The target is adenylosuccinate lyase, or possibly one domain of it: MTKEELHIALNSGRLSKVKIDLLVAKLKTRPDVIQPLLTAIFEQDKNNEFNASWVFDHLMREKLHFLIPHVSYFIRGTSTLTSESCMRPMAHTCQLLTEAYFKEAQPAFTDRVKVKELEPLVSICFDWLIGTHKAATKVFAMTSLYYLGKGFPWIHPELKQYLENTFSEGTPGYKNRAGKLLELLKKKTNF

The starting binder is a nanobody of 119 residues: QVQLVESGGGLVQAGGSLRLSCGASGTISSFFRVGWYRQASGKQRELVASIYRRGRTLYADSVKGRFTISRDNAKNTVYLQMNSLKPEDTAVYYCKALEGGPYNYYLYWGQGTQVTVSS

Predicted starting complex, target first:
Amino acid sequence: MTKEELHIALNSGRLSKVKIDLLVAKLKTRPDVIQPLLTAIFEQDKNNEFNASWVFDHLMREKLHFLIPHVSYFIRGTSTLTSESCMRPMAHTCQLLTEAYFKEAQPAFTDRVKVKELEPLVSICFDWLIGTHKAATKVFAMTSLYYLGKGFPWIHPELKQYLENTFSEGTPGYKNRAGKLLELLKKKTNF
Amino acid sequence: QVQLVESGGGLVQAGGSLRLSCGASGTISSFFRVGWYRQASGKQRELVASIYRRGRTLYADSVKGRFTISRDNAKNTVYLQMNSLKPEDTAVYYCKALEGGPYNYYLYWGQGTQVTVSS
């Protein structure tokens, strides 16, 4: 599949899950498509932004290392998003990235990405958690913040306090993830 | 270094109102969070209300609907408007600010202001 064929496919109206899965299967050997996909998402063009973010999300679930050369671009563009449909898949990639970096400490990431490059994710994820967003976006954000707290220790006390104070108002999905994180935060922090 | 100074405490009858002020020597809009805490005699310090940089507010259940936190960036001040005061609101009230950075953070506490609610 050429980059022009990909552009045409992304602009062909809302794609079905079957068509998204077929595109992702073709792109699993194509690290060169990460830049065009991110650009399509961050331009926030209503003709293709949904398809691009869905393809990107599914590709990142299997080929996260394709993101490594583009981490700064990913983070910078993600900070500009206004569409909730794009925020959710980008928040999921934030979780995958912070897990690979801090939970698993995968050498492919830690050797090529400096902790400082991840710093802007802290503000992005807190804004998602604290703001008016869908539960899935908040779940991805709070999980990302937990792992970011391994590199930025001030996060853990703030995350713990916020989750404690907002637990009772949360949806079931929010409560499920917040409860698990609060268990982890009790073991690690007293201040 | 940022200094926080609380004011507006005092003695008030139950059902009355007070407005607490937290003045900051630093730029208050740059803080990630500013919060009011209180500590009654013999009790642990508890969060009363918070305001985040982006304007989100949080309240303890015991004060929801009675207390309002607000921020005035031009005056570099955070307020706690306390209405329908009850004797159980009697405490020392503290202002706390968090100035978060990428690799460090700074916590600033005020010295506190006494609020006493008589029955």
């Amino acid at each position: 599949m050429t980059k022009e064929e990909l552009h045409i496919a992304l602009n062909s109206g809302r794609l079905s899950k079957v068509k998204i899965d077929l595109l992702v299967a073709k792109l699993k050997t194509r690290p060169d498509v990460i830049q065009p996909l991110l650009t399509a998402i961050f331009e926030q063009d209503k003709n293709n932004e949904f398809n691009a973010s869905w393809v990107f999300d599914h590709l990142m679930r299997e080929k996260l290392h394709f993101l490594i050369p583009h981490v700064s671009y990913f983070i910078r563009g993600t900070s500009t998003l206004t569409s909730e449909s794009c925020m959710r898949p980008m928040a999921h990639t934030c979780q995958l990235l912070t897990e690979a970096y801090f939970k698993e400490a995968q050498p492919a990431f830690t050797d090529r990405v400096k902790v400082k490059e991840l710093e802007p994710l802290v503000s992005i994820c807190f804004d998602w958690l604290i703001g008016t967003h869908k539960a899935a976006t908040k779940v991805f954000a709070m999980t990302s913040l937990y792992y970011l707290g391994k590199g930025f220790p001030w996060i853990h006390p703030e995350l713990k306090q916020y989750l404690e104070n907002t637990f009772s108002e949360g949806t079931p999905g929010y409560k499920n993830r917040a409860g698990k994180l609060l268990e982890l935060l009790k073991k690690k922090t007293n201040f | 270094q940022v200094q926080l100074v609380e004011s507006g405490g005092g003695l008030v009858q139950a059902g009355g109102s007070l407005r607490l002020s937290c003045g900051a020597s630093g730029t208050i809009s740059s803080f990630f969070r500013v919060g009011w805490y209180r500590q009654a005699s013999g009790k642990q310090r508890e969060l009363v209300a918070s305001i985040y940089r982006r304007g989100r507010t949080l309240y303890a259940d015991s004060v929801k609907g009675r207390f309002t936190i607000s921020r005035d960036n031009a005056k570099n001040t955070v307020y706690l408007q306390m209405n329908s005061l009850k004797p159980e609101d009697t405490a020392v009230y503290y202002c706390k600010a968090l100035e978060g950075g990428p690799y460090n953070y700074y916590l600033y506490w005020g010295q506190g202001t006494q609020v006493t609610v008589s029955s």

The site is largely helical. It offers the hydrophobic side chains of F126, I130, W154 and Y162, among the acidic E119, D127, E158 and E169. From the nanobody's side, CDR1 sets F32 against target F126 and I130 and pairs R33 with target E158. CDR2 covers target D127, I130 and Y162, CDR3 runs from target W154 toward K116, and framework residues Y37 and L47 meet target Q161. Numbering is sequential along each chain and follows no antibody scheme.

All structures and binding effects here are computed, not measured, and may be mistaken. Each mutant is made from the best nanobody so far, the incumbent, and compared with it.

The first mutant changes Y to I at position 103, in CDR3. Predicted binding is essentially unchanged. The tyrosine lies against target K116, whereas isoleucine finds no lasting partner, so that contact seems to be worth little. The starting design remains the incumbent.

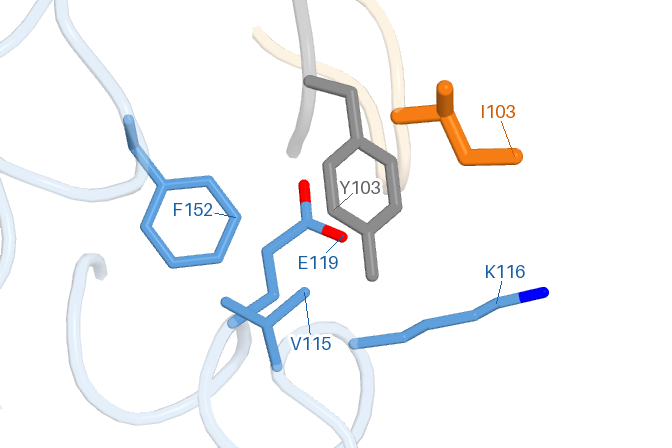
Y to I at position 103 near target V115, K116, E119 and F152, with the old side chain gray, the new one orange and target residues blue. These views use one predicted model apiece and draw its polar contacts as dashes; the text follows the consensus of the predictions, so the two can differ.

Two CDR3 mutations come together, G to V at position 100 and P to G at position 102. Predicted binding is much stronger. Valine rests on target W154, where glycine made no steady contact. Position 102 gives up proline's packing against target E119 and only grazes the surface, while binder Y103 gains a contact with target V115. Added hydrophobic contact and a more pliable loop are both plausible causes, and their shares cannot be separated. This mutant becomes the incumbent.

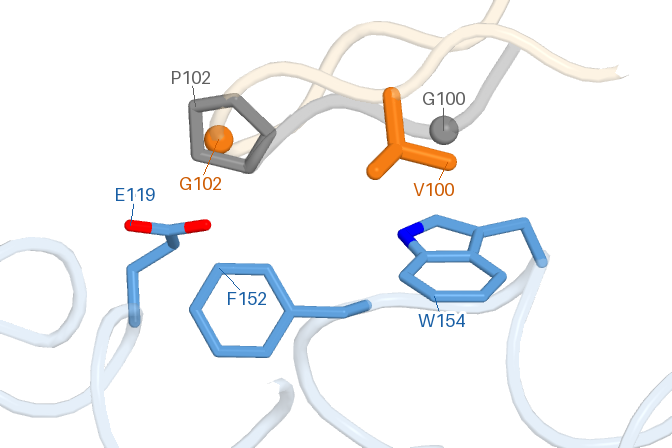
G to V at position 100 and P to G at position 102, with target E119, F152 and W154.

F to M at position 32, in CDR1, is paired with R to G at position 53, in CDR2. The modelled interface deteriorates. Methionine still reaches target F126 and W154 but lacks the phenylalanine's contact with E158. Glycine removes the arginine's salt bridge to target D127, and binder Y103 slips off target V115. Either mutation could be responsible, and neither is kept.

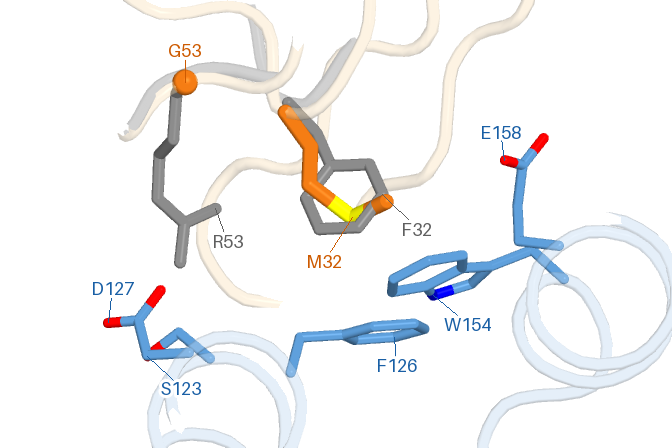
F to M at position 32 and R to G at position 53, with target S123, F126, D127, W154 and E158.

R to N at position 56, in CDR2, is predicted to stabilize the complex. Arginine packs against target I130 and hydrogen-bonds to its backbone and to target Y162, while asparagine keeps only the packing. The contacts therefore do not explain the gain. Possibly a short, neutral side chain costs less to immobilize, or sits more comfortably near target K138, whose like charge lies close to the arginine in the starting model. N56 is carried forward.

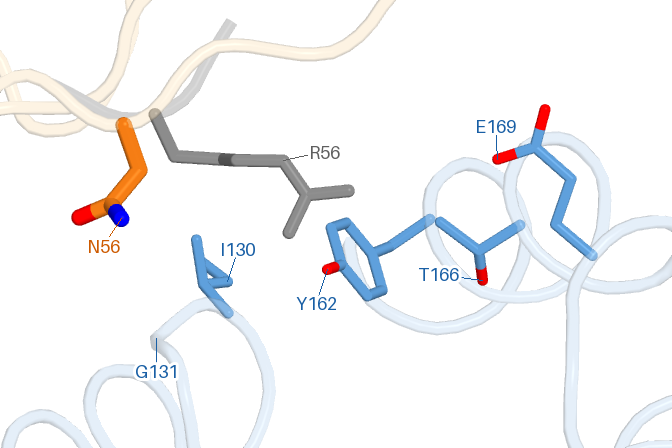
R to N at position 56, with target I130, G131, Y162, T166 and E169.

With Y to F at position 103, predicted binding stays about level. Both CDR3 rings lie on target V115 and F152, and phenylalanine also meets K116. The hydroxyl appears dispensable, but removing it brings no advantage, so the tyrosine stays.

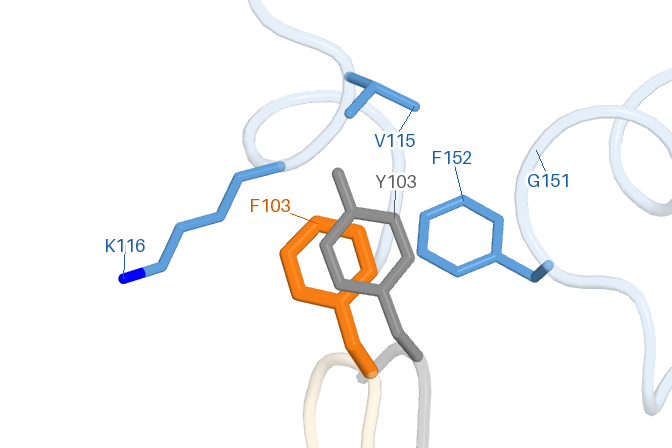
Y to F at position 103, with target V115, K116, G151 and F152.

Changing Y to I at position 52, in CDR2, is predicted to destabilize the complex severely. The tyrosine packs against target I130 and Y162, and with isoleucine the nanobody can no longer be placed with confidence. Hydrophobicity alone seems insufficient, perhaps because a short, branched side chain cannot span these residues as a flat ring does. The incumbent stands.

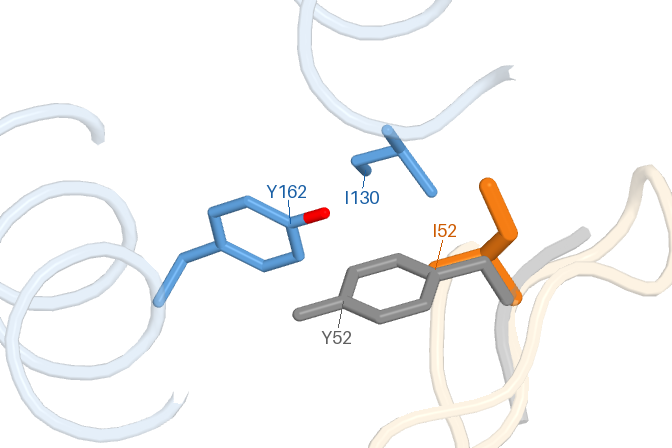
Y to I at position 52, with the mutant laid onto the earlier design's pose beside target I130 and Y162.

The next mutant carries R to E at position 54 and Y to L at position 59, both in CDR2. Predicted binding is far weaker. Arginine packs against target D127 and forms a salt bridge with it, whereas glutamate brings a second negative charge to that carboxylate. Position 59 loses only a glancing contact with target N165. Repulsion is the likelier cause, although the pair does not isolate it. Both mutations are dropped.

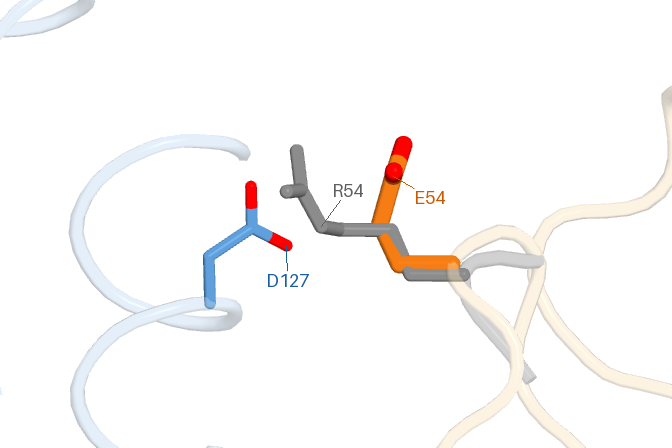
R to E at position 54, with target D127.

In CDR3, V to A at position 100 and G to P at position 102 are together predicted to diminish binding. Alanine still meets target W154, though with a smaller side chain. In the incumbent, the backbone of G102 now hydrogen-bonds to target E119 and W154. Proline, which has no amide hydrogen and restricts the backbone, makes neither bond. This fits the earlier gain from the valine and glycine, again without dividing the credit, and both are retained.

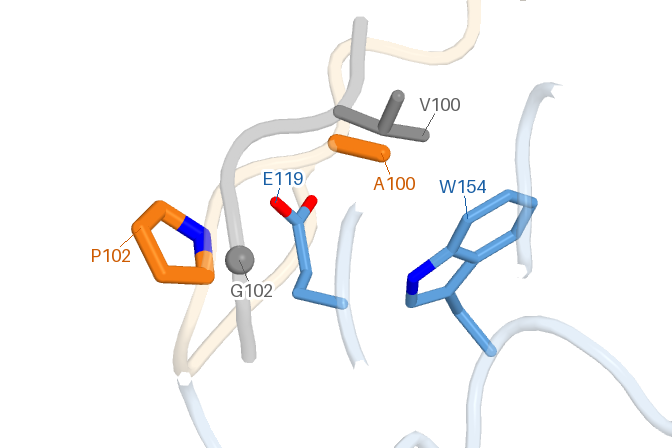
V to A at position 100 and G to P at position 102, with target E119 and W154.

On changing L to Y at position 107, in CDR3, the modelled interface improves. Leucine merely brushes target F191, while tyrosine hydrogen-bonds to target E158. A longer side chain tipped with a donor apparently turns a nearly idle position into a partner for the carboxylate. The mutant takes over as incumbent.

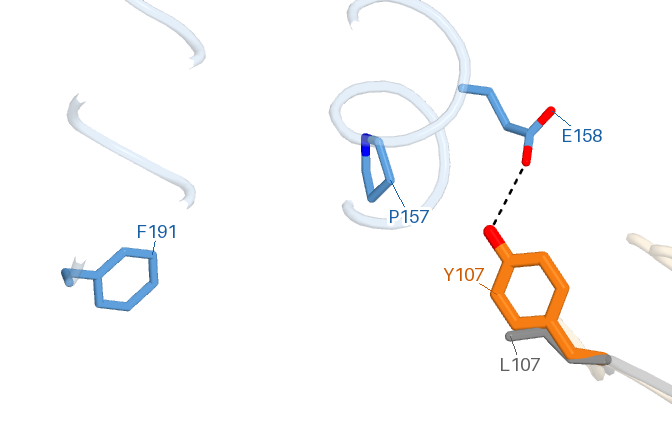
L to Y at position 107, with target P157, E158 and F191.

F to Y at position 32, in CDR1, combined with N to R at position 56, in CDR2, is predicted to diminish binding sharply. Tyrosine keeps the packing on target F126 and W154, and arginine regains its hydrogen bond to the backbone of target I130, but binder L58 loses contact with target N165. These changes hardly account for so large a fall. Arginine has already proved the less favored residue at 56, and a hydroxyl in the hydrophobic surroundings of 32 may add to the cost. Neither is adopted.

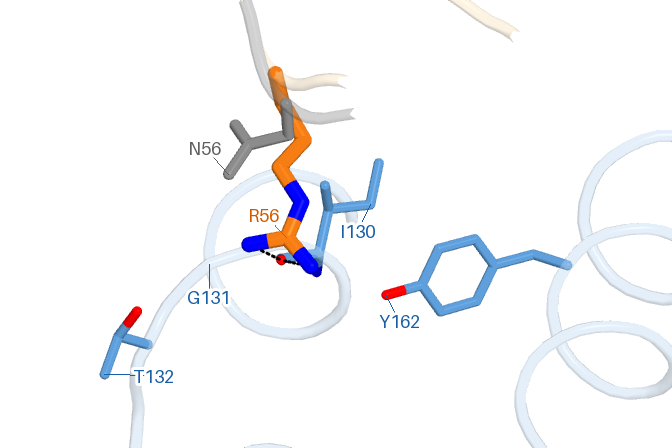
N to R at position 56, with target I130, G131, T132 and Y162.

A lone mutation, F to A at position 32, makes predicted binding much weaker. The phenyl ring lies against target F126 and W154, and when it is cut back to a methyl group, no reliable binding arrangement emerges. The ring seems to anchor CDR1 on this aromatic patch, and F32 remains.

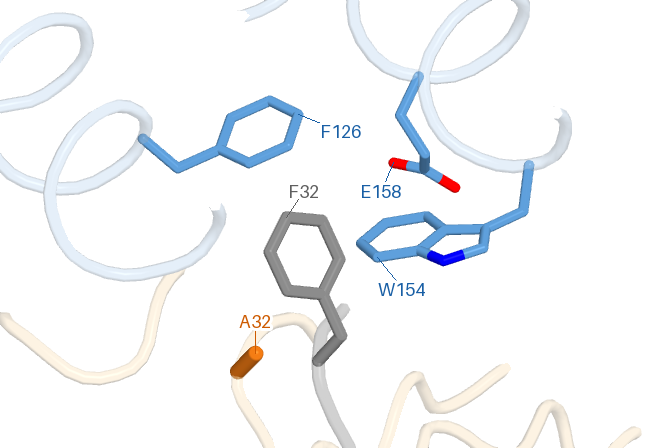
F to A at position 32, with target F126, W154 and E158.

V to P at position 100 and Y to A at position 103, both in CDR3, are predicted to destabilize the complex. Proline keeps the contact with target W154, but alanine only skims G151, F152 and P153 where tyrosine rested on V115 and F152. Lost packing is a possible cause, though isoleucine was tolerated at 103 in the starting loop, and proline may also strain the backbone. The incumbent is unchanged.

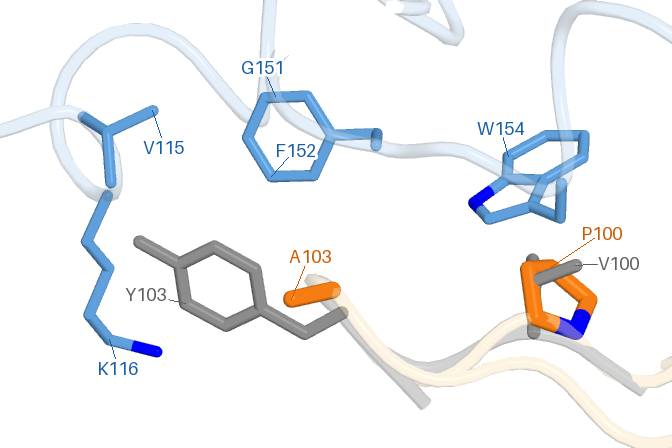
V to P at position 100 and Y to A at position 103, with target V115, K116, G151, F152 and W154.

R to K at position 54 leaves the modelled interface about as good as before. Lysine reproduces both the packing and the salt bridge with target D127, suggesting that a positive charge on a long side chain matters more than its exact shape. The arginine is kept.

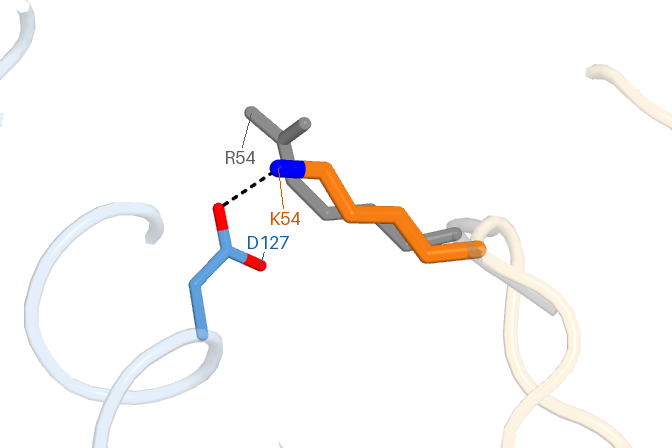
R to K at position 54, with target D127.

When Y to F at position 52 accompanies R to N at position 54, predicted binding is weaker. Phenylalanine preserves the packing on target I130 and Y162, but asparagine makes only fleeting contact with D127 and I130. The missing salt bridge is the natural suspect, in line with the lysine and glutamate mutants, although the lost hydroxyl at 52 cannot be excluded. CDR2 stays as it was.

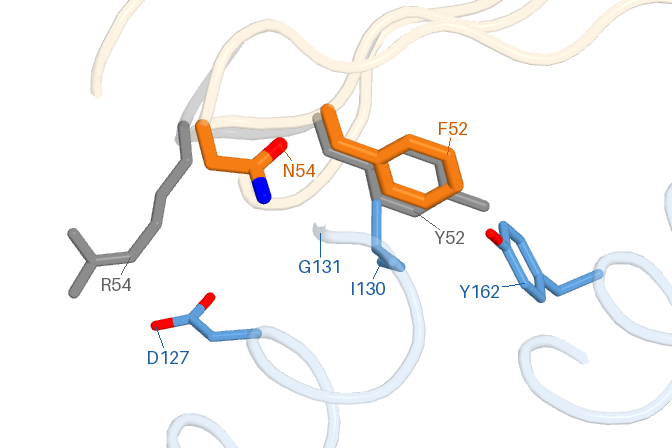
Y to F at position 52 and R to N at position 54, with target D127, I130, G131 and Y162.

N to R at position 56 returns, this time with G to F at position 101 in CDR3, and the modelled interface deteriorates. Arginine hydrogen-bonds to target Y162 and the backbone of I130, but also approaches the like charge of K138. Phenylalanine, like the glycine, scarcely reaches target E119. Elsewhere, binder R53 gains a hydrogen bond to target S123 and binder L58 meets target T166, so added contacts are no guarantee of a gain. The result agrees with a preference for asparagine at 56, without clearing the phenylalanine. Both mutations are discarded.

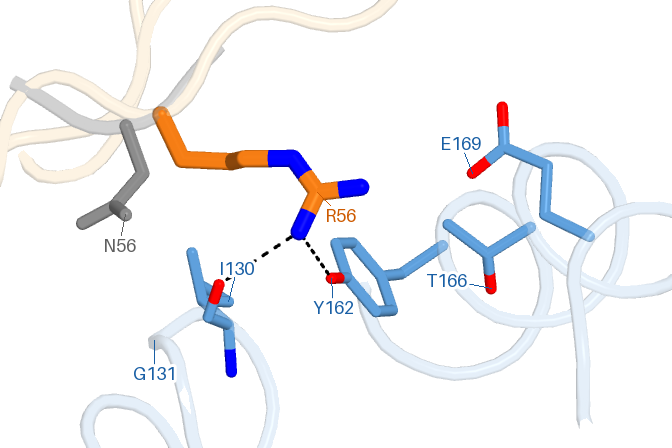
N to R at position 56, with target I130, G131, Y162, T166 and E169.

Y to F at position 103 is tried again, now with Y107 present, and predicted binding is again much the same. Phenylalanine keeps target V115 and F152 and adds K116, to no evident benefit. The tyrosine remains.

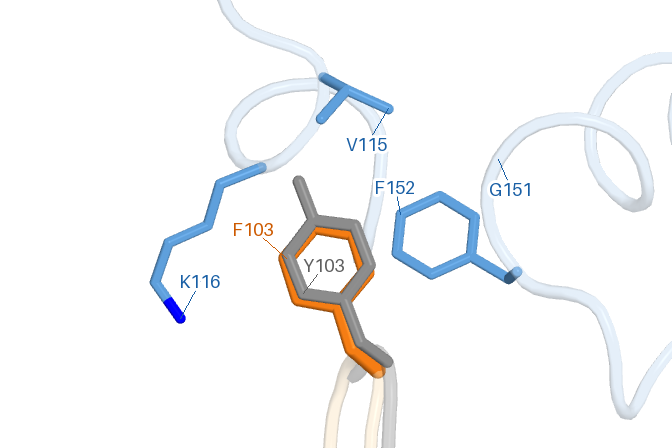
Y to F at position 103, with target V115, K116, G151 and F152.

The best design overall carries R to N at position 56, G to V at position 100, P to G at position 102 and L to Y at position 107. Its interface is confidently modelled, and its predicted binding is much stronger than that of the starting nanobody.

Its sequence is: QVQLVESGGGLVQAGGSLRLSCGASGTISSFFRVGWYRQASGKQRELVASIYRRGNTLYADSVKGRFTISRDNAKNTVYLQMNSLKPEDTAVYYCKALEVGGYNYYYYWGQGTQVTVSS

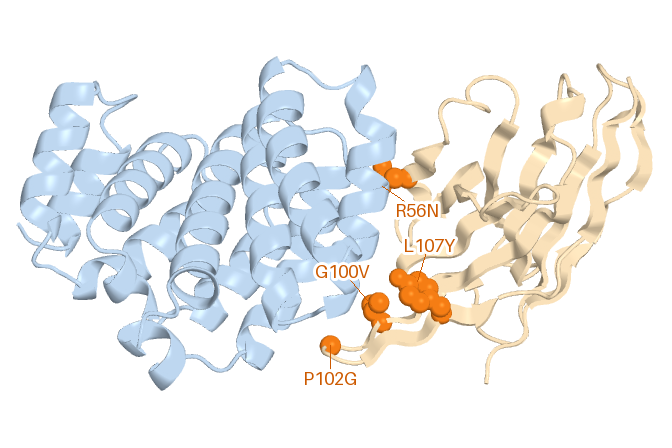
The whole final complex, with the target pale blue, the nanobody pale orange and the side chains that differ from the start as orange spheres.

For this target, the predictions favor aromatic anchors at two binder positions: phenylalanine at 32 against target F126 and W154, and tyrosine at 52 against target I130 and Y162. Around them, they favor arginine or lysine at 54 for target D127, tyrosine at 107 to hydrogen-bond with target E158, and asparagine over arginine at 56. In CDR3, valine at 100 on target W154 is preferred together with glycine at 102, whose backbone bonds to target E119. Position 103 accepts either tyrosine or phenylalanine over target V115 and F152.

The final model also pairs binder R33 with target E158 and binder K64 with target E169. Binder L98 and Y105 lie on target W154, binder L58 on target Y162 and N165, and binder Y37 and L47 meet target Q161, though no mutant tests these positions. The predictions argue most clearly against alanine at 32 and isoleucine at 52. On the evidence of paired mutations, they also discourage a neutral or acidic residue at 54 and proline at 100 or 102.